The target is a HEPN domain-containing protein from an unclassified Candidatus Micrarchaeota organism, possibly just one domain of it.

Target sequence: MRPESLNWLKQAKEDLKTAKINFGQGRWYVVAFFCQQSAEKALKAMIIEEKRVYPDGHGIIEFGRAAKAPKQVLTALVDLNADYAVARYPDAANGVPADAYDETIAKRKLDNLETVWKWVKKWTTRQGKSREN

Starting minibinder sequence: SQEEEIEEILELIEKIYSRAEYLADRFPNDKEVRELVYQFFNMVGQPKFYNFKDFEKMYYKFRDLERKLEQ

A model of the two together, with the target as the first chain:
């Protein structure tokens, strides 16, 4: 795997860890933000590795399509995509991002992120096998 | 099929996201933009209730708001 792709994937794994830690601490909007960031960085790693282009922007649905994500993963990405917009434009969530999130929403974001990561992990296994051959 | 229905809804959601991001970037303090974006995010977060007609209605609300604000 290219160093640039590995660096993005490493950061995506750190964001997944950060999301899980904050769920344990009841920091619900922080969970949602890092779930979106983890998915975004994992998708960037995949696109850089497979297409040799640096994807522009933050559109994780577009990134998922470019990486040929299956429908179940795309549905998870659709939900996670809203959290980028909330973090960027707090006024769109009525001013305070923390108030837009509770434990139920945060749990859903983690579950959706796990759906994405199940797929990403299968992809990383294929990359390891291809490199050996 | 159900898979085709989901794909159509996902494609429509992507179109709405594109318009919502455009309006939020261009009119960040507009109260109507803010409210419509929030309504859309709530719809997106409830996949149990996904319905093409509801998202189509949301699409036209964003399109009409865009036309109003760019006058």
């Amino acid at each position: 795997m290219r160093p640039e792709s590995l660096n993005w994937l490493k950061q995506a794994k750190e964001d997944l860890k950060t999301a899980k830690i904050n769920f344990g601490q009841g920091r619900w909007y922080v969970v949602a933000f890092f779930c979106q960031q983890s998915a975004e960085k994992a998708l960037k790693a995949m696109i850089i590795e497979e297409k040799r282009v640096y994807p522009d922007g933050h559109g994780i649905i577009e990134f998922g399509r470019a990486a040929k994500a299956p429908k179940q993963v795309l549905t998870a990405l659709v939900d996670l995509n809203a959290d980028y917009a909330v973090a960027r434009y707090p006024d769109a969530a009525n001013g305070v991002p923390a108030d837009a999130y509770d434990e139920t929403i945060a749990k859903r974001k983690l579950d959706n992120l796990e759906t994405v990561w199940k797929w990403v992990k299968k992809w990383t296994t294929r990359q390891g096998k291809s490199r050996e051959n | 099929s159900q898979e085709e229905e989901i794909e159509e809804i996902l494609e429509l959601i992507e179109k709405i996201y594109s318009r919502a991001e455009y309006l939020a970037d261009r009119f960040p303090n507009d109260k109507e933009v803010r409210e419509l974006v929030y309504q859309f995010f709530n719809m997106v977060g409830q996949p149990k209730f996904y319905n093409f007609k509801d998202f189509e209605k949301m699409y036209y609300k964003f399109r009409d708001l865009e036309r109003k604000l760019e006058q």

All structures and binding effects described here are computed predictions, not measurements.

## Mutant 1: positions 6 and 25

Ile6Phe and Asp25Glu both fall in the binder's first helix. Ile6 has no lasting target contact, while Asp25 forms a salt bridge with target Arg88. The model output for the pair is greatly improved binding, and this mutant becomes the working design.

Phe6 lies against target Lys71 and Leu74, and binder Leu10 now meets target Arg65. Glu25 loses the Arg88 bridge, and binder Glu7 loses one to target Lys71. The ring's longer reach plausibly outweighs these losses, though neither replacement is tested alone.

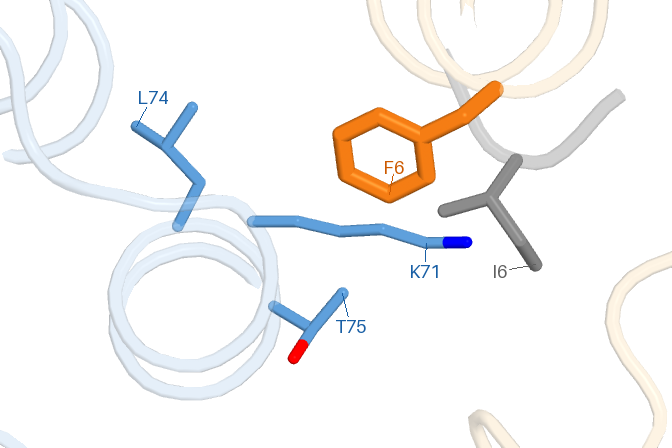
Ile6Phe near target Lys71, Leu74 and Thr75, with the old side chain gray, the new one orange and target residues blue. The close-ups each come from a single predicted structure, whose polar contacts are dashed; the description keeps to bonds found in a majority of the models.

## Mutant 2: positions 17 and 21

Tyr17Trp and Glu21Pro alter the middle of the first helix. Tyr17 nestles among target Ile61, Asn81 and Ala82 and hydrogen-bonds to the backbone of Val78 and Ala82; Glu21 makes no consistent contact. The mutant is annotated as probably a far worse binder.

It cannot be placed reliably on the target. Tryptophan may be too bulky, proline may break the helix, or both.

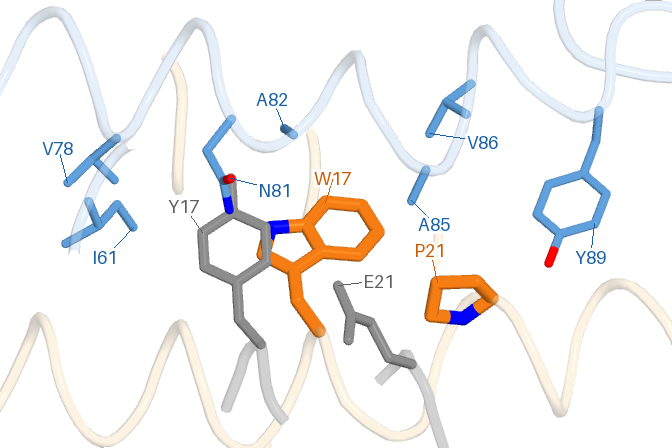
Tyr17Trp and Glu21Pro, with target residues including Ile61, Asn81, Ala82 and Ala85.

## Mutant 3: positions 41 and 45

Phe41Val and Gly45Asn are in the binder's second helix. Phe41 covers target Ala82 and Ala85, and Gly45 grazes target Asp79 and Arg108. Placed in the working design, the pair shifts predicted binding very unfavorably.

No trustworthy bound arrangement emerges. Valine probably covers less of the alanine surface, while asparagine may crowd a spot where glycine allows close approach.

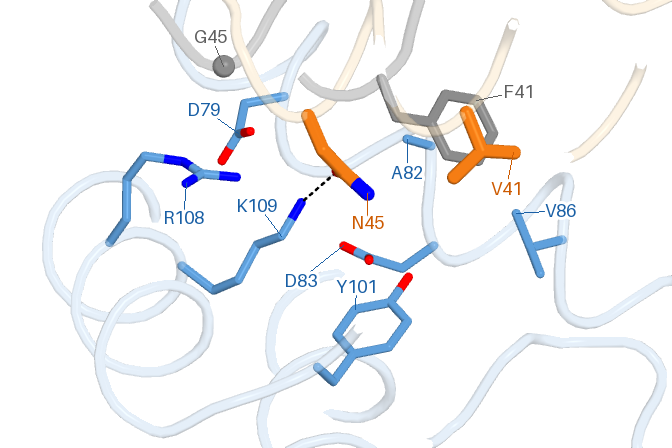
Phe41Val and Gly45Asn, with target residues including Asp79, Ala82, Val86 and Arg108.

## Mutant 4: positions 41 and 45 again

Phe41Tyr and Gly45Pro replace the same ring over the target's alanines and the same glycine near its Arg108. According to the prediction, this mutant binds much worse than the working design.

Tyr41 meets target Ala82 and Val86, and Pro45 presses against Arg108. The first helix even gains contacts, including a salt bridge from Glu11 to target Arg65, so contacts alone do not explain the drop. Proline may strain the second helix.

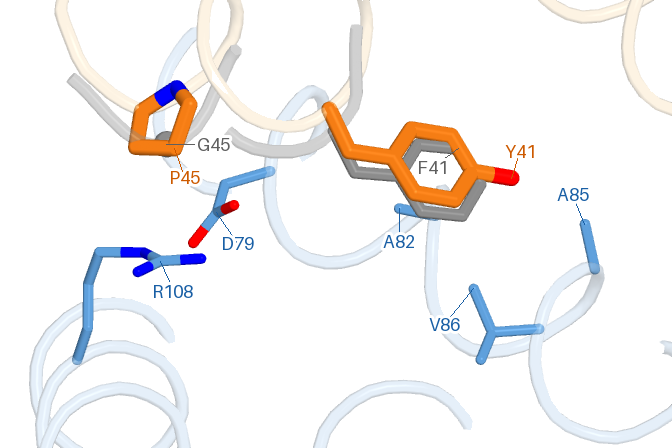
Phe41Tyr and Gly45Pro beside target Asp79, Ala82, Ala85, Val86 and Arg108.

## Mutant 5: positions 11 and 38

Glu11Asp shortens a first-helix acid that only brushes target Arg65, and Tyr38Leu replaces a second-helix ring resting on target Ala100. The model returns improved binding, and both replacements enter the working design.

Asp11 forms a salt bridge with Arg65, while Leu38 has no persistent contact. Binder Leu10 picks up target Leu74, and binder Tyr50 picks up Thr75. A better-placed charge is a reasonable explanation, but the two replacements cannot be separated.

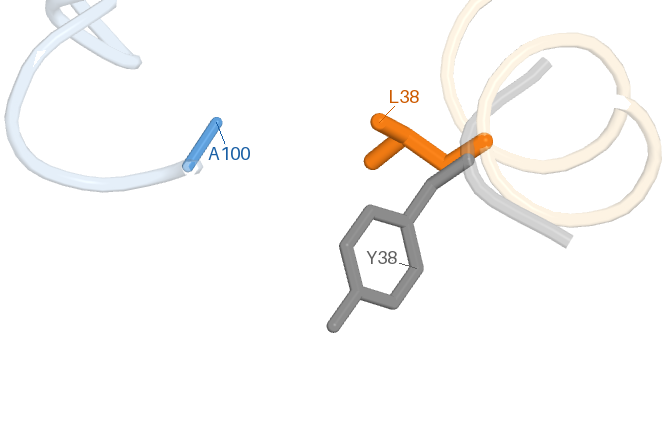
Tyr38Leu and target Ala100.

## Mutant 6: position 21

Glu21Phe replaces a first-helix acid that just reaches target Ala85. The annotation is a probably better binder, and Phe21 is carried forward in the working design.

The ring settles against target Tyr84 and Ala85. As the only change, it earns the credit, likely because it buries a largely nonpolar surface that suits glutamate poorly.

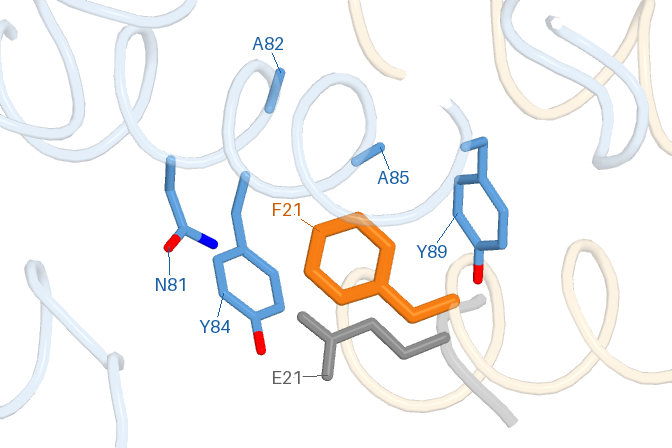
Glu21Phe, with target residues including Tyr84, Ala85 and Tyr89.

## Mutant 7: position 14

Glu14Trp replaces a first-helix residue that leans on target Ile61 and forms a salt bridge with Arg65. In the working design, it moves predicted binding unfavorably.

Trp14 contacts target Glu62 and keeps neither earlier interaction. A large ring apparently cannot make up for the lost charge pair.

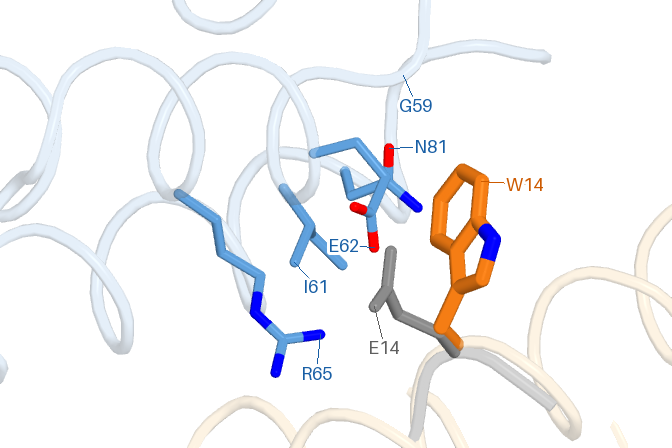
Glu14Trp, with target residues including Ile61, Glu62 and Arg65.

## Mutant 8: positions 10 and 47

Leu10Ile changes a first-helix residue lying along target Arg65, and Pro47His changes a loop residue resting on target Thr75. The prediction has this mutant binding worse than the working design.

Ile10 keeps the Arg65 contact, and binder Tyr50 gains target Val78, but both His47 and binder Phe6 come away from Thr75. Uncovering that threonine may be the cost, although isoleucine's different branching could also matter.

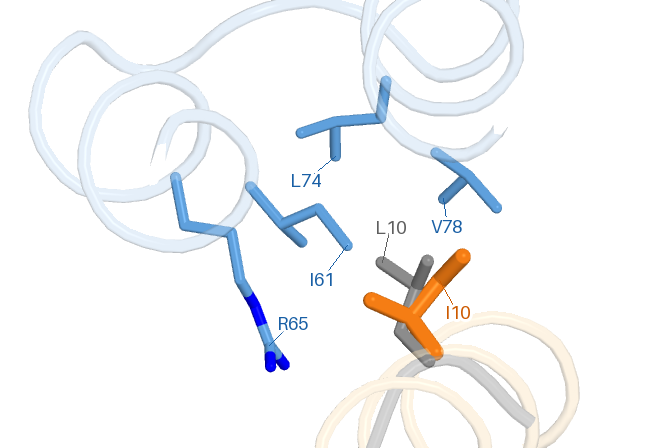
Leu10Ile among target Ile61, Arg65, Leu74 and Val78.

## Mutant 9: positions 41 and 50

Phe41Val is paired with Tyr50Arg. Phe41 now spans target Ala82 and Val96, while Tyr50, in a binder loop, skims target Thr75 and Val78. The model output is impaired binding.

Val41 reaches only Ala82, and Arg50 finds no stable partner. Binder Leu38 gains target Pro97, but binder Phe6 and Pro47 both lose Thr75. Valine seems too short here, though the arginine may share responsibility.

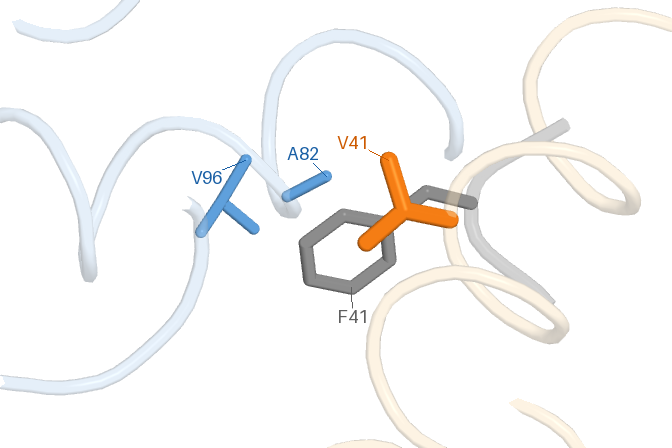
Phe41Val beside target Ala82 and Val96.

## Mutant 10: positions 17 and 41

Tyr17Phe removes the hydroxyl from the ring that hydrogen-bonds to the target backbone at Val78 and Ala82. Phe41Tyr adds one to the ring over target Ala82 and Val96. The pair is annotated as probably neutral and is not kept.

Both rings hold their packing. Phe17 loses the hydrogen bonds, Tyr41 gains one to target Asn94, and binder Phe21 slips off target Ala85. Either the hydroxyls matter little or their effects cancel. Since Tyr41 is tolerated here, Pro45 becomes the likelier cause of the drop in mutant 4.

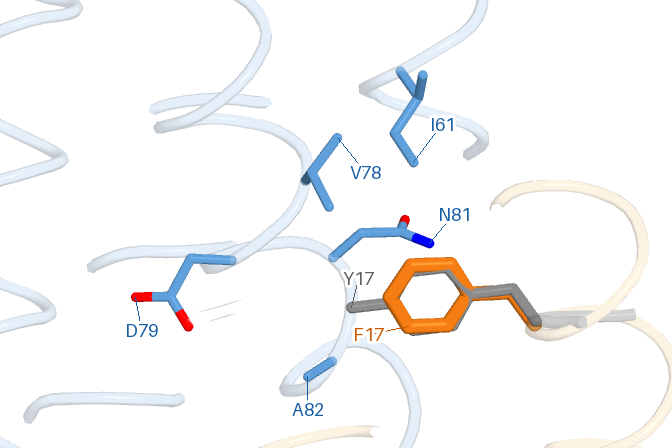
Tyr17Phe among target Ile61, Val78, Asp79, Asn81 and Ala82.

## Mutant 11: positions 10 and 50

Leu10Asp replaces the leucine alongside target Arg65, and Tyr50His replaces the ring at the edge of target Thr75 and Val78. Introduced into the working design, they shift computed binding sharply for the worse.

The binder's position becomes uncertain. Despite the nearby arginine, aspartate would probably sit close to the target's nonpolar Leu74 and Val78, where burying a charge is costly. The histidine's share is unknown.

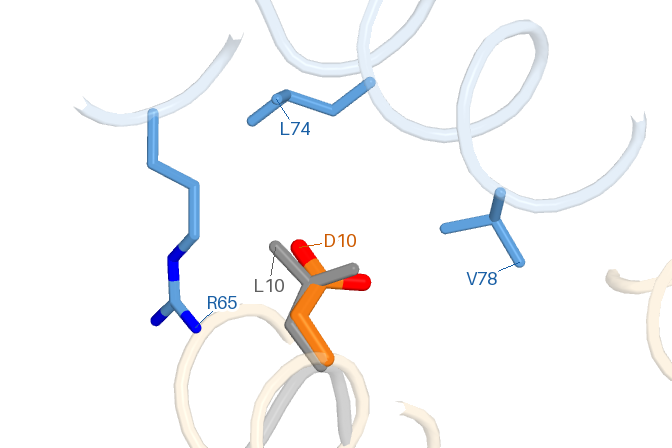
Leu10Asp overlaid on the earlier design's pose, with target Arg65, Leu74 and Val78.

## Mutant 12: position 34

Arg34Tyr changes a second-helix residue that rests against target Pro97. According to the prediction, the mutant binds about as well as the working design, which keeps Arg34.

Tyr34 makes the same contact. Either a ring or arginine's hydrocarbon stem seems able to cover this proline, with no evident need for a charge.

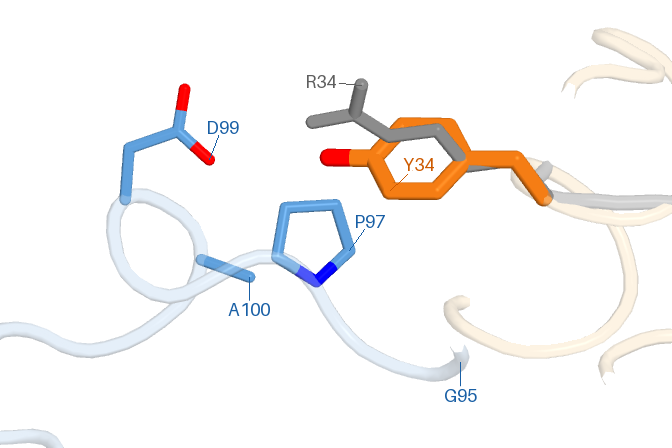
Arg34Tyr near target Gly95, Pro97, Asp99 and Ala100.

## Mutant 13: position 17

Tyr17Glu puts an acid in place of the ring seated among target Ile61, Asn81 and Ala82 and bonded to the nearby backbone. The model reports severely impaired binding.

No dependable pose is found. This single replacement shows how much the prediction depends on position 17. Glutamate likely underfills the site and buries a charge, whereas phenylalanine in mutant 10 preserves the packing.

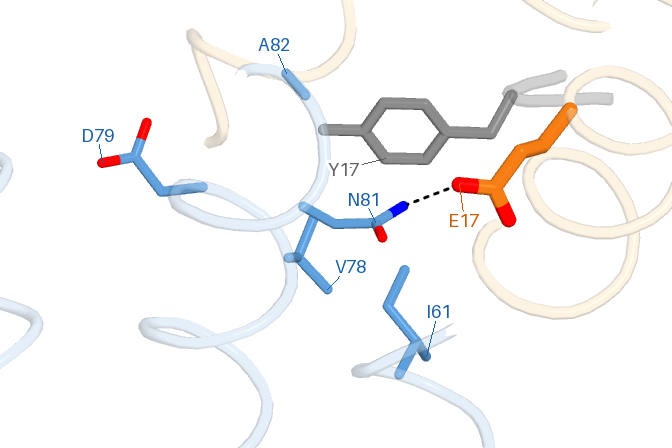
Tyr17Glu among target Ile61, Val78, Asp79, Asn81 and Ala82.

## Mutant 14: positions 7 and 25

Glu7Asn neutralizes a first-helix acid paired with target Arg65. Glu25Asp restores the starting residue where glutamate only grazes target Arg88 and Tyr89. The annotation is a probably neutral change, and neither replacement is kept.

Asn7 hardly reaches Arg65, while Asp25 regains the Arg88 salt bridge and makes a backbone hydrogen bond with Tyr89. One bridge may offset the other, or both may be minor.

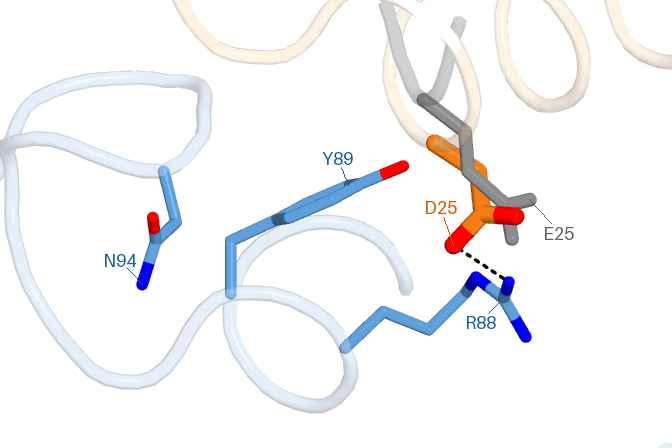
Glu25Asp near target Arg88, Tyr89 and Asn94.

## Mutant 15: positions 11 and 24

Asp11Gln and Ala24Lys are both in the first helix. Asp11 has a salt bridge with target Arg65, and Ala24 lightly touches target Tyr89 and Asn94. Added to the working design, they move predicted binding unfavorably.

Gln11 only brushes Arg65 and Lys24 holds no contact, although binder Leu10 gains target Ile61. The lost bridge is a plausible cause, but lysine may also fit poorly by the target's loop.

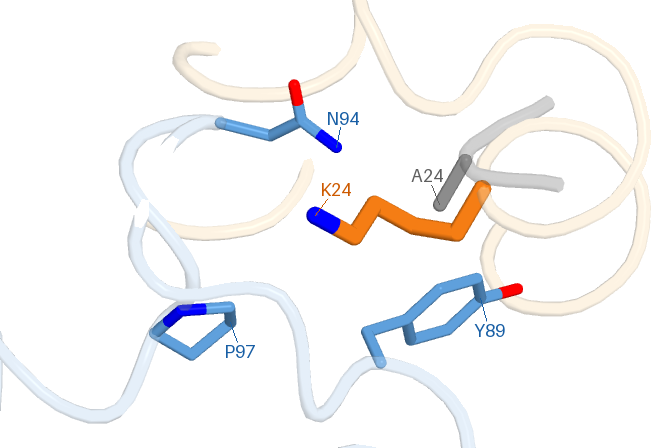
Ala24Lys near target Tyr89, Asn94 and Pro97.

## Mutant 16: positions 6 and 28

Phe6Gln replaces the ring spread over target Lys71, Leu74 and Thr75. Pro28Ala trims a binder loop residue lying against target Asn94. This mutant is predicted to bind worse than the working design.

Gln6 retains only Lys71, and Ala28 just skims target Asn94 and Gly95. Binder Leu10 loses target Arg65, while binder Leu38 gains Ala100. Thinner packing at either replaced position could account for the decline.

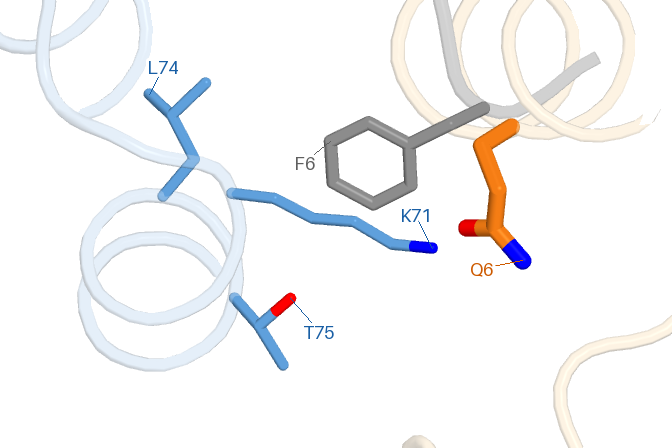
Phe6Gln beside target Lys71, Leu74 and Thr75.

## Mutant 17: position 13

Ile13Leu changes the branching of a first-helix side chain in contact with target Val78. The model output is essentially unaltered binding, so Ile13 stays.

Leu13 covers the same valine, and binder Glu14 adds a hydrogen bond to the backbone of target Glu62. Nonpolar bulk seems to matter more here than exact shape.

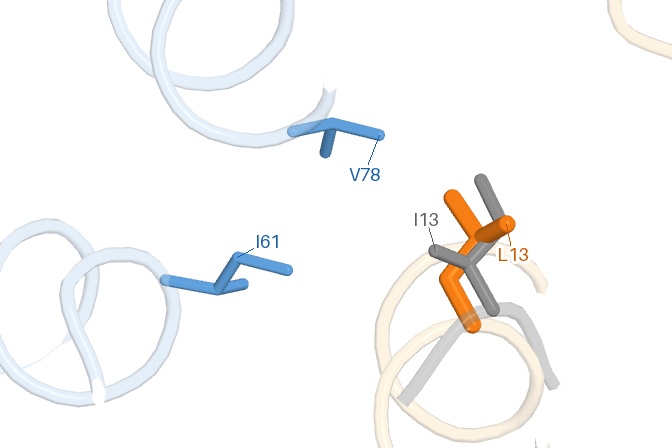
Ile13Leu beside target Ile61 and Val78.

## Mutant 18: positions 6 and 25

Phe6Met puts a flexible chain in place of the ring over target Lys71, Leu74 and Thr75. Glu25Asp again shortens the acid at the fringe of target Arg88 and Tyr89. The mutant is annotated as probably a worse binder.

Met6 keeps only Lys71, and binder Leu10 loses target Arg65, as with Gln6. Asp25 lies against Tyr89 and hydrogen-bonds to it, and binder Pro28 gains target Ala93. Since Asp25 is tolerated in mutant 14, losing the ring is the likelier cause.

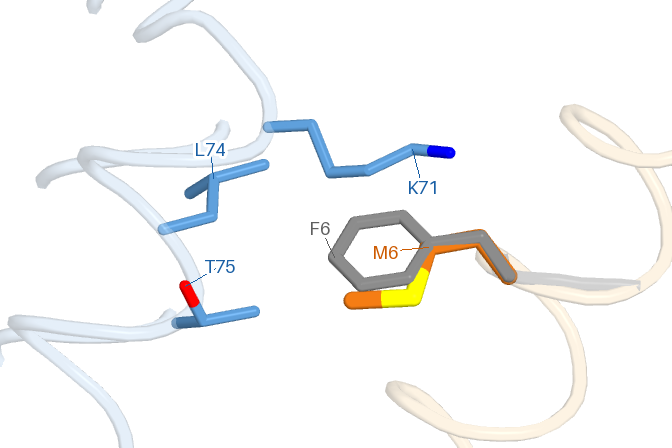
Phe6Met beside target Lys71, Leu74 and Thr75.

## The resulting design

The best design overall is mutant 6, carrying Ile6Phe, Glu11Asp, Glu21Phe, Asp25Glu and Tyr38Leu. It is predicted to bind far better than the starting design, with a confidently modelled interface.

Final sequence: SQEEEFEEILDLIEKIYSRAFYLAERFPNDKEVRELVLQFFNMVGQPKFYNFKDFEKMYYKFRDLERKLEQ

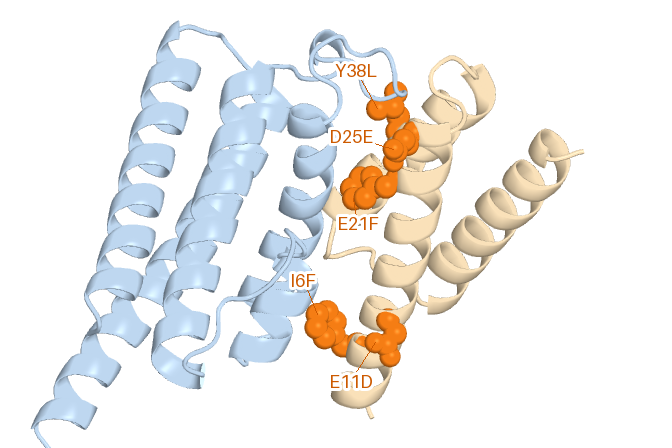
The whole final complex, with the target pale blue, the binder pale orange and side chains that differ from the start as orange spheres.

## What the predictions favor

The predictions favor a row of nonpolar side chains along the binder's first helix. Position 17 needs a tyrosine-sized ring against target Ile61, Asn81 and Ala82. Phenylalanine is favored at 21, over target Tyr84 and Ala85, and apparently at 6, over Lys71, Leu74 and Thr75. Leucine suits position 10, and either isoleucine or leucine at 13 covers target Val78. Alongside this row, acids face target Arg65, with the clearest support for Glu14 and more tentative support for Asp11.

Elsewhere on the binder, the favored arrangement keeps a ring at 41 over target Ala82 and Val96, Val44 against Val78, and glycine at 45. Pro28 and Pro47 rest on target Asn94 and Thr75. Position 34 accepts arginine or tyrosine, and 25 appears to accept either acid.

The clearest things to avoid are an acid at 17 and tryptophan at 14. Paired replacements also argue, less directly, against an acid at 10, proline at 21 or 45, valine at 41, and giving up the ring at 6.